# Mutational analysis of a nanobody designed against an extradiol ring-cleavage dioxygenase

Target, an extradiol ring-cleavage dioxygenase from Alphaproteobacteria, or possibly one domain of it: MEFDDQMRRYFGTDDLAAATPAALEAGVEHMLVDFGLEKDRARRFGMWSLLYMLGAAPDLDVAFKDPDDREAARNFMDMIARAAPEE

Starting nanobody (VHH): QVQLQESGGGLVQAGGSLRLSCTTSGFLGLLDIISWFRQAPGEEREFVGEIINITGSTRYADSVKGRFTISRDNAKNTFYLQMNSLKTEDTAVYYCARGNYRRWGSNSADGADPWGQGTQVTVSS

Modelled complex:
């Protein structure tokens, strides 16, 4: 599921800057529930990635029991850190 | 893994203005909050105001409402606290801190992490 599709599903918009605080809170709550129930590795990683960009992702030890998935998540975190605004 | 650094503190006369900066390095989440607190000697940290990263929505403590303004730059790595009409009771160490979006509206310093090192603002009469 692409990020735009996930944003529309959980927040009703792909433009989060226009979302109300209530919609943001409800959407993150909904994603966290669905993430906890999702068994497909690829879908879990996609959901976690969006949660991470939002600042709402669970810790890696909680989110992923498989060491390979944790390593992939760490690589994603490193990639996002390099793309962060200039210091 | 975000780090925060305040700057822009100094000595200013009552009625004057001063702009503080909170520079972020590393990753700041889209829903994260940047909050400003202040602490005078012998006092607890007092909430000043806060801003949601992605929306730019702000709110302020009653004691500073109308005098202080929080904003962010276009690159979104620096947040400002513009302080106008300063009073001697505004004298304090000013801190910025990151909070989870669920804390919006709480005024509490609990759960904020990380914090900057602080910058001293002294308002002379």
């Amino acid at each position: 599921m692409e990020f735009d599709d996930q944003m529309r599903r959980y927040f009703g918009t792909d433009d989060l800057a226009a979302a109300t605080p209530a919609a943001l809170e409800a959407g993150v709550e909904h994603m966290l529930v669905d993430f906890g129930l999702e068994k497909d590795r690829a879908r879990r990683f996609g959901m976690w990635s969006l949660l991470y960009m939002l600042g709402a992702a669970p810790d890696l030890d909680v989110a992923f029991k498989d060491p390979d998935d944790r390593e992939a998540a760490r690589n994603f975190m490193d990639m996002i850190a390099r793309a962060a605004p200039e210091e | 893994q975000v780090q925060l650094q305040e700057s822009g503190g100094g000595l200013v006369q009552a009625g004057g203005s001063l702009r503080l900066s909170c520079t972020t390095s590393g990753f700041l989440g889209l829903l994260d909050i940047i909050s400003w607190f202040r602490q005078a000697p012998g006092e607890e940290r007092e909430f000043v105001g806060e801003i949601i990263n992605i929306t730019g929505s702000t709110r302020y403590a009653d004691s500073v409402k109308g005098r202080f303004t929080i904003s962010r730059d276009n690159a979104k790595n620096t947040f400002y606290l513009q302080m106008n009409s300063l009073k001697t009771e505004d004298t304090a160490v000013y801190y910025c801190a990151r909070g989870n979006y669920r804390r919006w509206g709480s005024n509490s310093a609990d759960g904020a992490d990380p914090w900057g090192q602080g910058t001293q603002v002294t308002v002379s009469s």

The site is largely helical and hydrophobic, with acidic residues alongside. In CDR1 of the starting binder, F27 rests against target Y52, M53 and I80. Binder L30 contacts target M53 and L54 and forms a backbone-to-backbone hydrogen bond with M53, while binder L31 contacts target L24 and L54 and forms the same kind of bond with L54. In CDR2, I54 and T55 meet target L16 and A17, respectively. Y101 of CDR3 lies against target E25 and V28, and framework residue N77 reaches P85 in a target loop.

All structures and effects on binding described here are predicted by computation, and none is measured. Residues are numbered sequentially along each chain, without an antibody numbering scheme. Every mutation is in the binder, and each variant is built from and compared with the best design so far, called the template.

## R to D at position 102

Changing R to D at position 102 in CDR3 raises predicted affinity, and this variant becomes the template. The arginine only grazes target V28, E29 and L32, and the aspartate makes similarly light contact with target E25. Neighboring binder Y101 gains a contact with target A56. Charge does not explain why an acid is preferred near glutamates, but the shorter side chain may let the loop settle better against the surface.

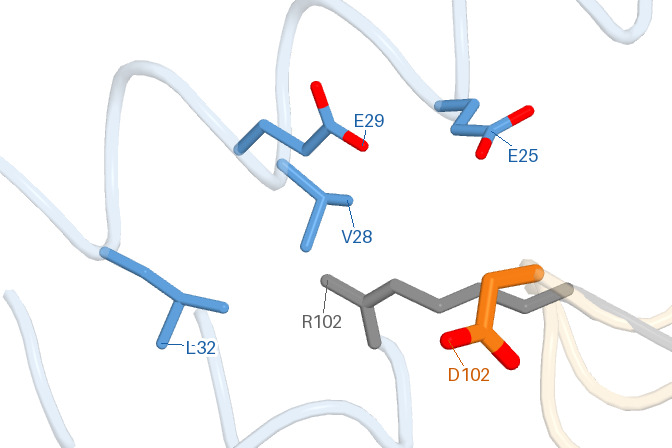
R to D at position 102, with the old side chain in gray, the new one in orange and target E25, V28, E29 and L32 in blue. Dashes in these pictures mark polar contacts in a single prediction; a bond that most other predictions lack is treated as absent in the text.

## I to M at position 52

The mutation of I to M at position 52 in CDR2 is predicted to be tolerated, ranking about level with the template, which is kept. Isoleucine sits against target P21, whereas methionine brushes P21 and L24. Both side chains are nonpolar and similar in volume, which may be why the looser contact makes little difference.

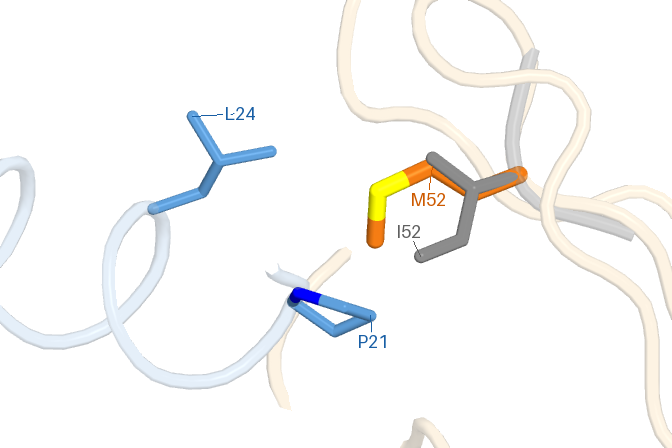
I to M at position 52, with target P21 and L24.

## I to M at position 52, T to N at position 55 and N to D at position 107

A variant combining I to M at position 52, T to N at position 55 and N to D at position 107 ranks worse. In CDR2, residue 52 trades its packing against target P21 for a marginal contact with L24, while residue 55 stays against target A17. Residue 107 in CDR3 has no lasting contact in either form. Since M52 alone is tolerated, the cost probably involves the other mutations or the combination.

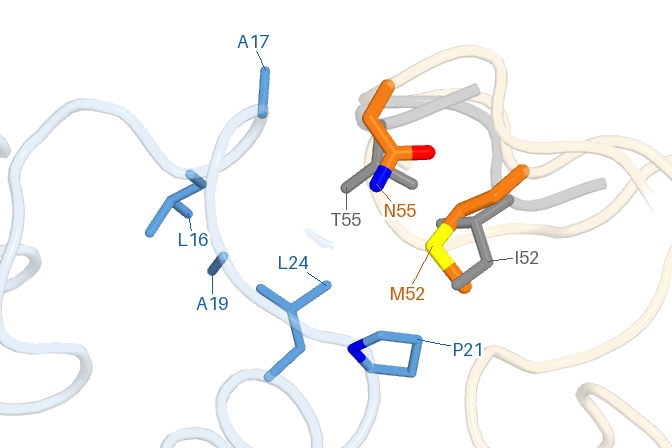
T to N at position 55 and I to M at position 52, with target L16, A17, A19, P21 and L24.

## L to T at position 30, L to V at position 31 and R to N at position 98

With L to T at position 30, L to V at position 31 and R to N at position 98, the nanobody is expected to be a much weaker binder. In the template, the CDR1 leucines cover target L24 and L54 and bond to the backbone of M53 and L54, while R98 of CDR3 skims target G55. The variant cannot be placed reliably on the target. Shortening both leucines may remove packing that supports the backbone pairing, although the loss cannot be assigned to one mutation.

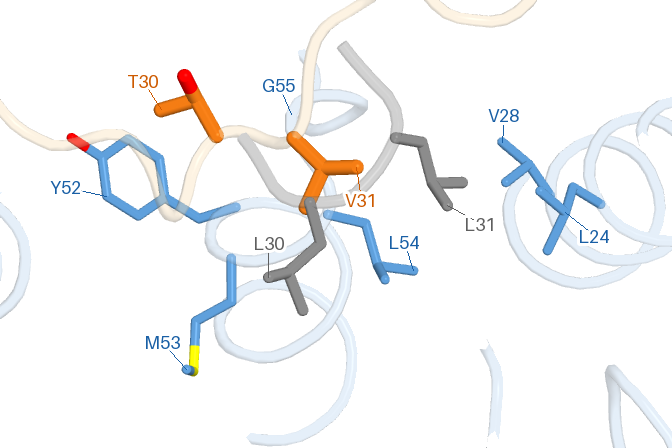
L to V at position 31 and L to T at position 30, overlaid on the template's pose, with target L24, V28 and Y52 through G55.

## D to R at position 102 and A to P at position 109

Predicted affinity falls with D to R at position 102 and A to P at position 109, both in CDR3. The restored arginine replaces a light contact with target E25 by a salt bridge to E29, but binder I54 loses its packing against target A17. Residue 109 has no steady target contact before or after, so any effect of the proline probably comes through loop shape.

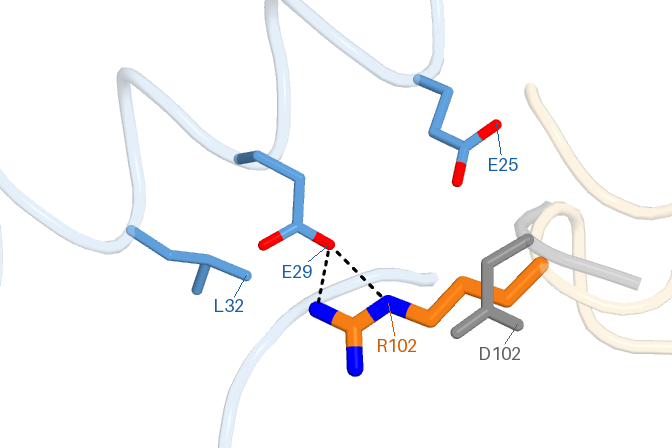
D to R at position 102, with target E25, E29 and L32.

## W to E at position 104

The single mutation of W to E at position 104 in CDR3 is predicted to be severely damaging. The tryptophan lies against target P21, and with glutamate no dependable binding orientation emerges. An aromatic face is a good partner for a proline ring, and a smaller, charged side chain probably cannot supply that packing. The tryptophan may also help to shape CDR3.

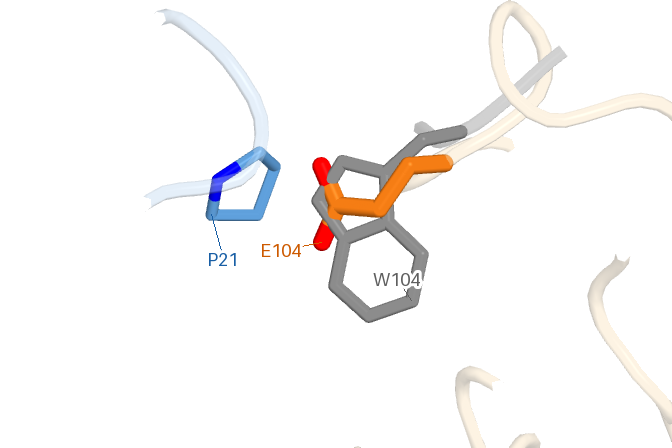
W to E at position 104, with target P21.

## I to V at position 54 and T to N at position 55

Pairing I to V at position 54 with T to N at position 55 gives a variant that ranks far worse. In the template these CDR2 residues cover target L16 and A17, but the variant's placement is too uncertain to assign contacts. Trimming one side chain while making its neighbor more polar may leave this nonpolar patch poorly covered. Both variants carrying N55 rank below the template, though neither isolates it.

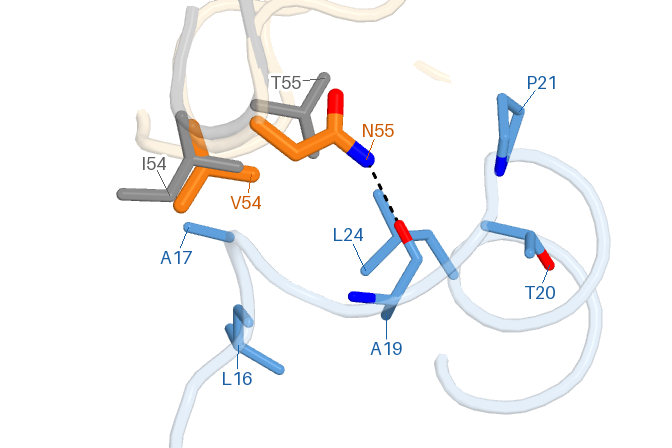
T to N at position 55 and I to V at position 54, with target L16, A17, A19, T20, P21 and L24.

## G to A at position 29 and R to Y at position 98

The variant with G to A at position 29 and R to Y at position 98 is predicted to bind much more weakly. In CDR1, alanine keeps the glycine's glancing contacts with target M53, L54 and G55 and adds another with Y52. In CDR3, residue 98 loses its light contact with target G55, while binder N100 gains a hydrogen bond to the G55 backbone. These modest changes do not explain so large a loss.

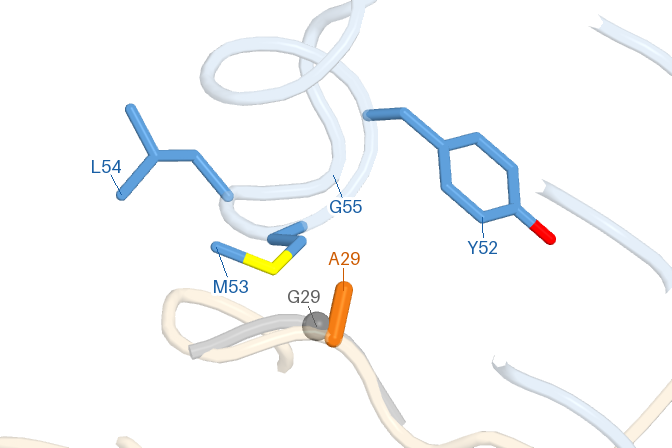
G to A at position 29, with target Y52, M53, L54 and G55.

## G to W at position 26, I to F at position 54 and R to F at position 98

Introducing G to W at position 26, I to F at position 54 and R to F at position 98 makes predicted affinity fall sharply. In the template, binder G26 and R98 lie at the fringe of the interface, near target A84 and G55 respectively, and I54 fits against target L16 and A17. No reliable complex is obtained for the variant. A new aromatic ring in each CDR may crowd the interface or distort the loops, but the individual effects are unresolved.

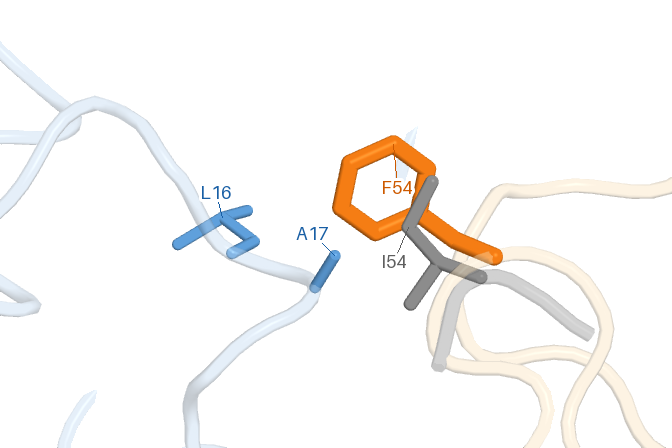
I to F at position 54, with target L16 and A17.

## I to M at position 52 and N to S at position 100

With I to M at position 52 and N to S at position 100, the nanobody is predicted to bind more tightly, and both mutations enter the template. Here methionine preserves the isoleucine's packing against target P21. In CDR3, serine gives up the asparagine's faint contact with target G55, and adjacent binder Y101 gains a hydrogen bond to target E29. Because M52 alone is neutral, S100 probably contributes, by itself or together with M52, perhaps by letting the tyrosine reposition.

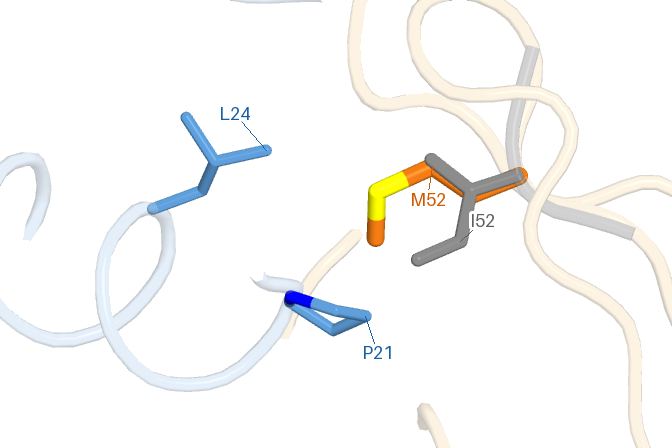
I to M at position 52, with target P21 and L24.

## L to N at position 31, S to R at position 57 and D to G at position 102

The combination of L to N at position 31, S to R at position 57 and D to G at position 102 ranks far worse, and its binding orientation is unresolved. Binder S57 in CDR2 and D102 only skim target P21 and E25, respectively, whereas L31 sits against target L24 and L54 and bonds to the L54 backbone. A polar amide in that hydrophobic position is a plausible cause, although the other mutations may contribute.

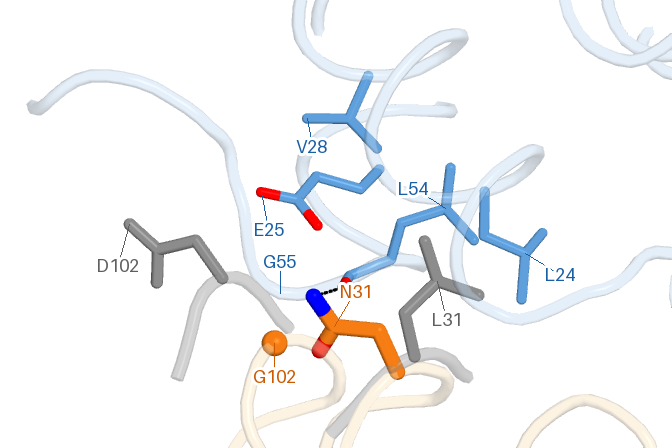
L to N at position 31 and D to G at position 102, with target L24, E25, V28, L54 and G55.

## D to R at position 102

On its own, D to R at position 102 is predicted to be strongly damaging. Arginine again exchanges a slight contact with target E25 for a salt bridge to E29. At the same time, binder Y101 loses its hydrogen bond to E29, and binder M52 loses its packing against target P21. The arginine may compete with the tyrosine and shift the binder, so that an attractive charge pair costs more elsewhere than it returns.

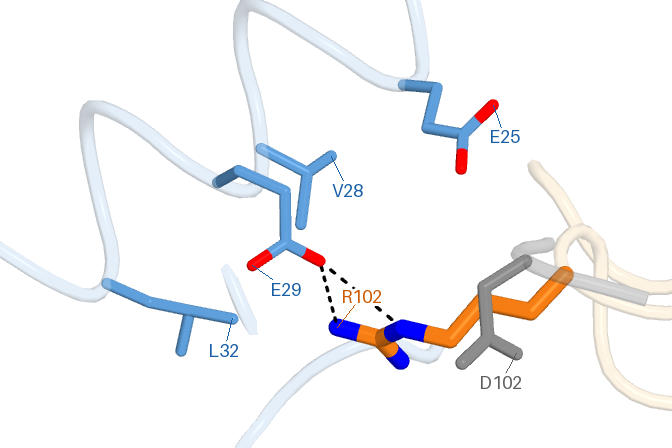
D to R at position 102, with target E25, V28, E29 and L32.

## R to G at position 103

Changing R to G at position 103 leaves predicted affinity essentially unchanged, and the template retains arginine. Neither residue makes a persistent contact with the target. That probably explains why this CDR3 position can lose its whole side chain while positions 102 and 104 are sensitive to mutation.

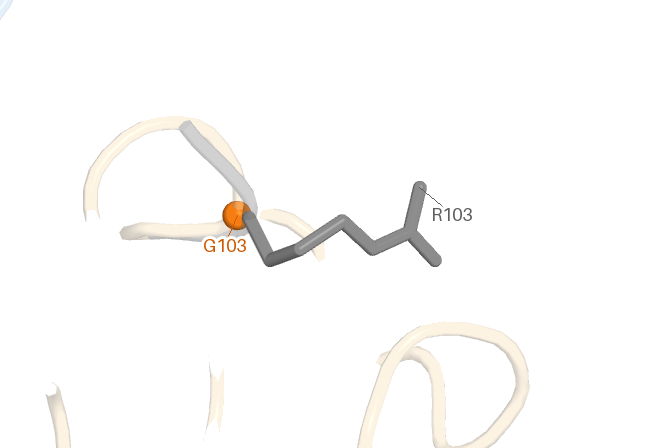
R to G at position 103, with no target residue near enough to be drawn.

## G to R at position 26, S to M at position 57 and Y to F at position 101

A variant carrying G to R at position 26, S to M at position 57 and Y to F at position 101 is expected to be a far weaker binder. In the template, G26 and S57 are peripheral, near target A84 and P21, while Y101 lies against target E25, V28 and A56 and hydrogen bonds to E29. The variant has no trustworthy placement. Phenylalanine lacks the hydroxyl that presumably makes this bond, but added bulk at the other positions could also be responsible.

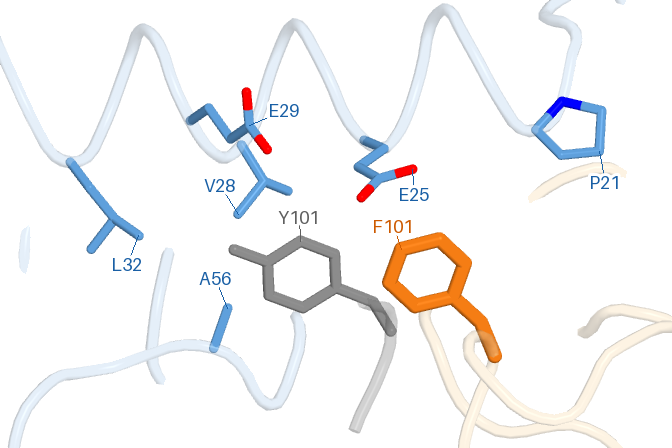
Y to F at position 101, with target P21, E25, V28, E29, L32 and A56.

## T to S at position 55 and W to M at position 104

Predicted affinity falls when T to S at position 55 accompanies W to M at position 104. The new residues keep their respective contacts with target A17 and P21, but binder M52 loses its packing against P21. Both replacements are smaller and probably cover less nonpolar surface. The loss is milder than with glutamate at position 104 in an earlier template, consistent with a preference for a hydrophobic side chain there.

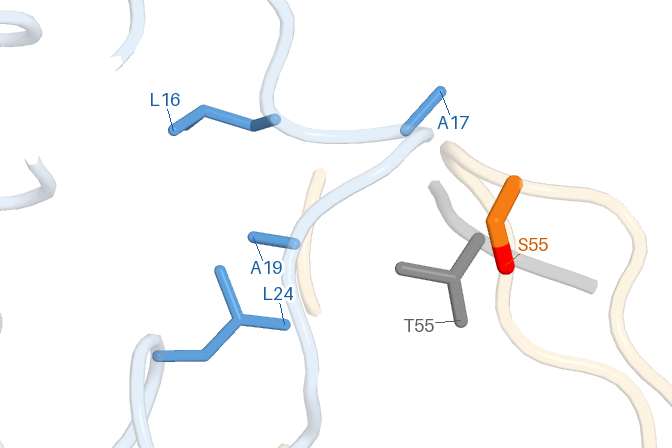
T to S at position 55, with target L16, A17, A19 and L24.

## L to N at position 31

The mutation of L to N at position 31 alone ranks far worse. Leucine contacts target L24 and L54 and pairs with the L54 backbone, whereas the asparagine variant yields no credible complex. Asparagine is close in size and has the same backbone groups, so the likely problem is its polarity next to the target leucines. This mutation would be enough to account for the loss in the earlier triple variant that contains it.

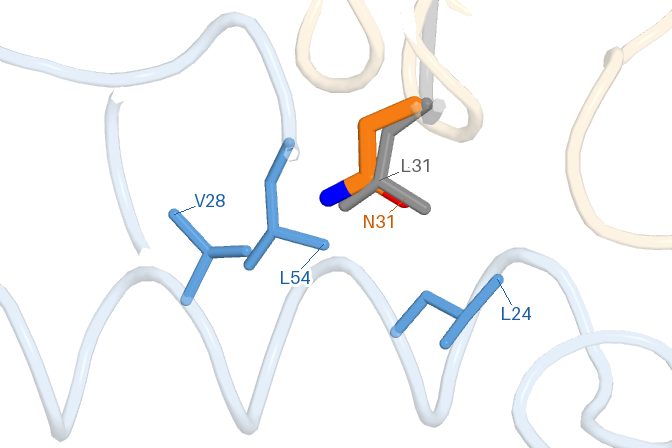
L to N at position 31, overlaid on the template's pose, with target L24, V28 and L54.

## F to W at position 27, I to V at position 54 and Y to M at position 101

With F to W at position 27, I to V at position 54 and Y to M at position 101, the nanobody is predicted to bind more weakly. Tryptophan stays against target M53 and I80 and adds a hydrogen bond to the M53 backbone, but loses Y52. Valine keeps target L16 but not A17. Methionine contacts target L24 and E25, giving up V28, A56 and the bond to E29. Binder M52 and W104 also lose their packing against target P21. The scattered losses appear to outweigh the gains.

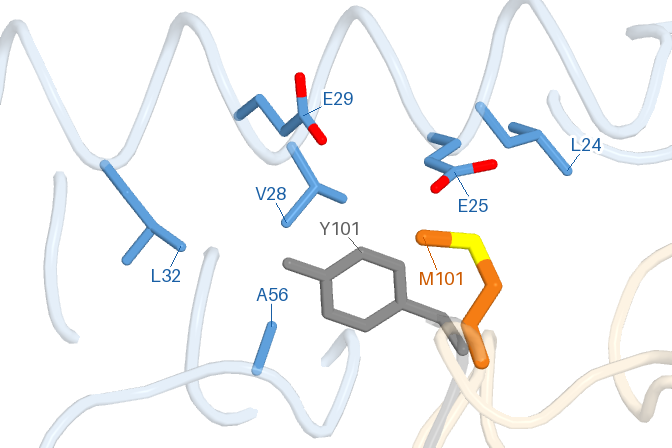
Y to M at position 101, with target L24, E25, V28, E29, L32 and A56.

## L to V at position 31, D to E at position 32 and I to V at position 54

Together, L to V at position 31, D to E at position 32 and I to V at position 54 are predicted to be advantageous, and all are carried forward. V31 retains the leucine's contacts with target L24 and L54, including the backbone bond, and V54 here covers both target L16 and A17. In CDR1, the longer E32 settles against target G55, where aspartate only grazes L54 and G55. Binder Y101 gains packing against target E29, although binder D102 also comes close to that like charge.

The added packing may explain the gain, but no mutation is isolated. Each valine also occurs in variants that rank worse, so those losses probably depend on the accompanying mutations or the template.

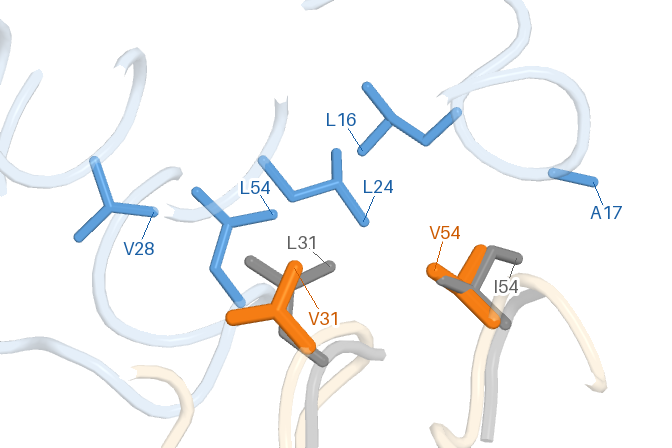
L to V at position 31 and I to V at position 54, with target L16, A17, L24, V28 and L54.

## The resulting design

The best design overall has this sequence: QVQLQESGGGLVQAGGSLRLSCTTSGFLGLVEIISWFRQAPGEEREFVGEIMNVTGSTRYADSVKGRFTISRDNAKNTFYLQMNSLKTEDTAVYYCARGSYDRWGSNSADGADPWGQGTQVTVSS

It carries V31, E32, M52, V54, S100 and D102, ranks far better than the starting nanobody, and has a confidently predicted interface.

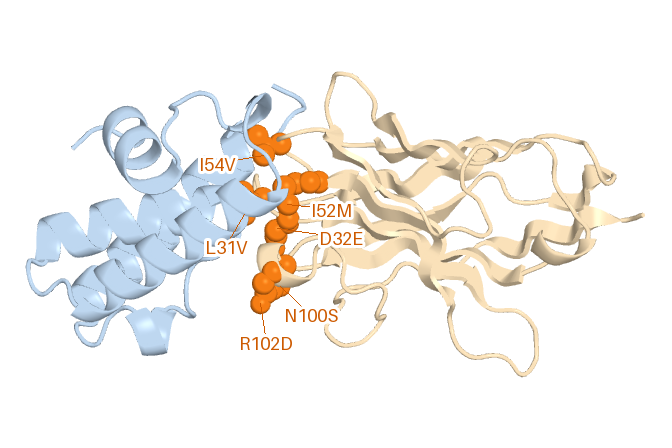
The whole final complex, with the target in pale blue, the binder in pale orange and the side chains that differ from the start as orange spheres.

## What this target wants from a binder

The predictions favor a CDR1 that pairs its backbone with target M53 and L54 and surrounds those bonds with nonpolar side chains. Binder F27 covers target Y52, M53 and I80, L30 lies over target M53 and L54, and leucine or valine at position 31 meets target L24 and L54. Binder E32 extends the contact to target G55.

Along the helical surface, they favor isoleucine or valine at binder position 54 and threonine at 55 against target L16 and A17, with methionine or isoleucine at 52 and tryptophan at 104 against target P21. Tyrosine suits binder position 101, where it combines packing against target E25, V28 and A56 with a hydrogen bond to E29. In the best design it is flanked by the short residues S100 and D102.

The clearest substitutions to avoid are asparagine at position 31, glutamate at 104 and arginine at 102, despite its salt bridge. Variants that replace binder R98, enlarge G26, G29 or S57, or alter T55 also rank worse, though these changes are tested only in combination. Overall, the predictions favor keeping hydrophobic packing intact across all three CDRs over adding a polar contact at its expense.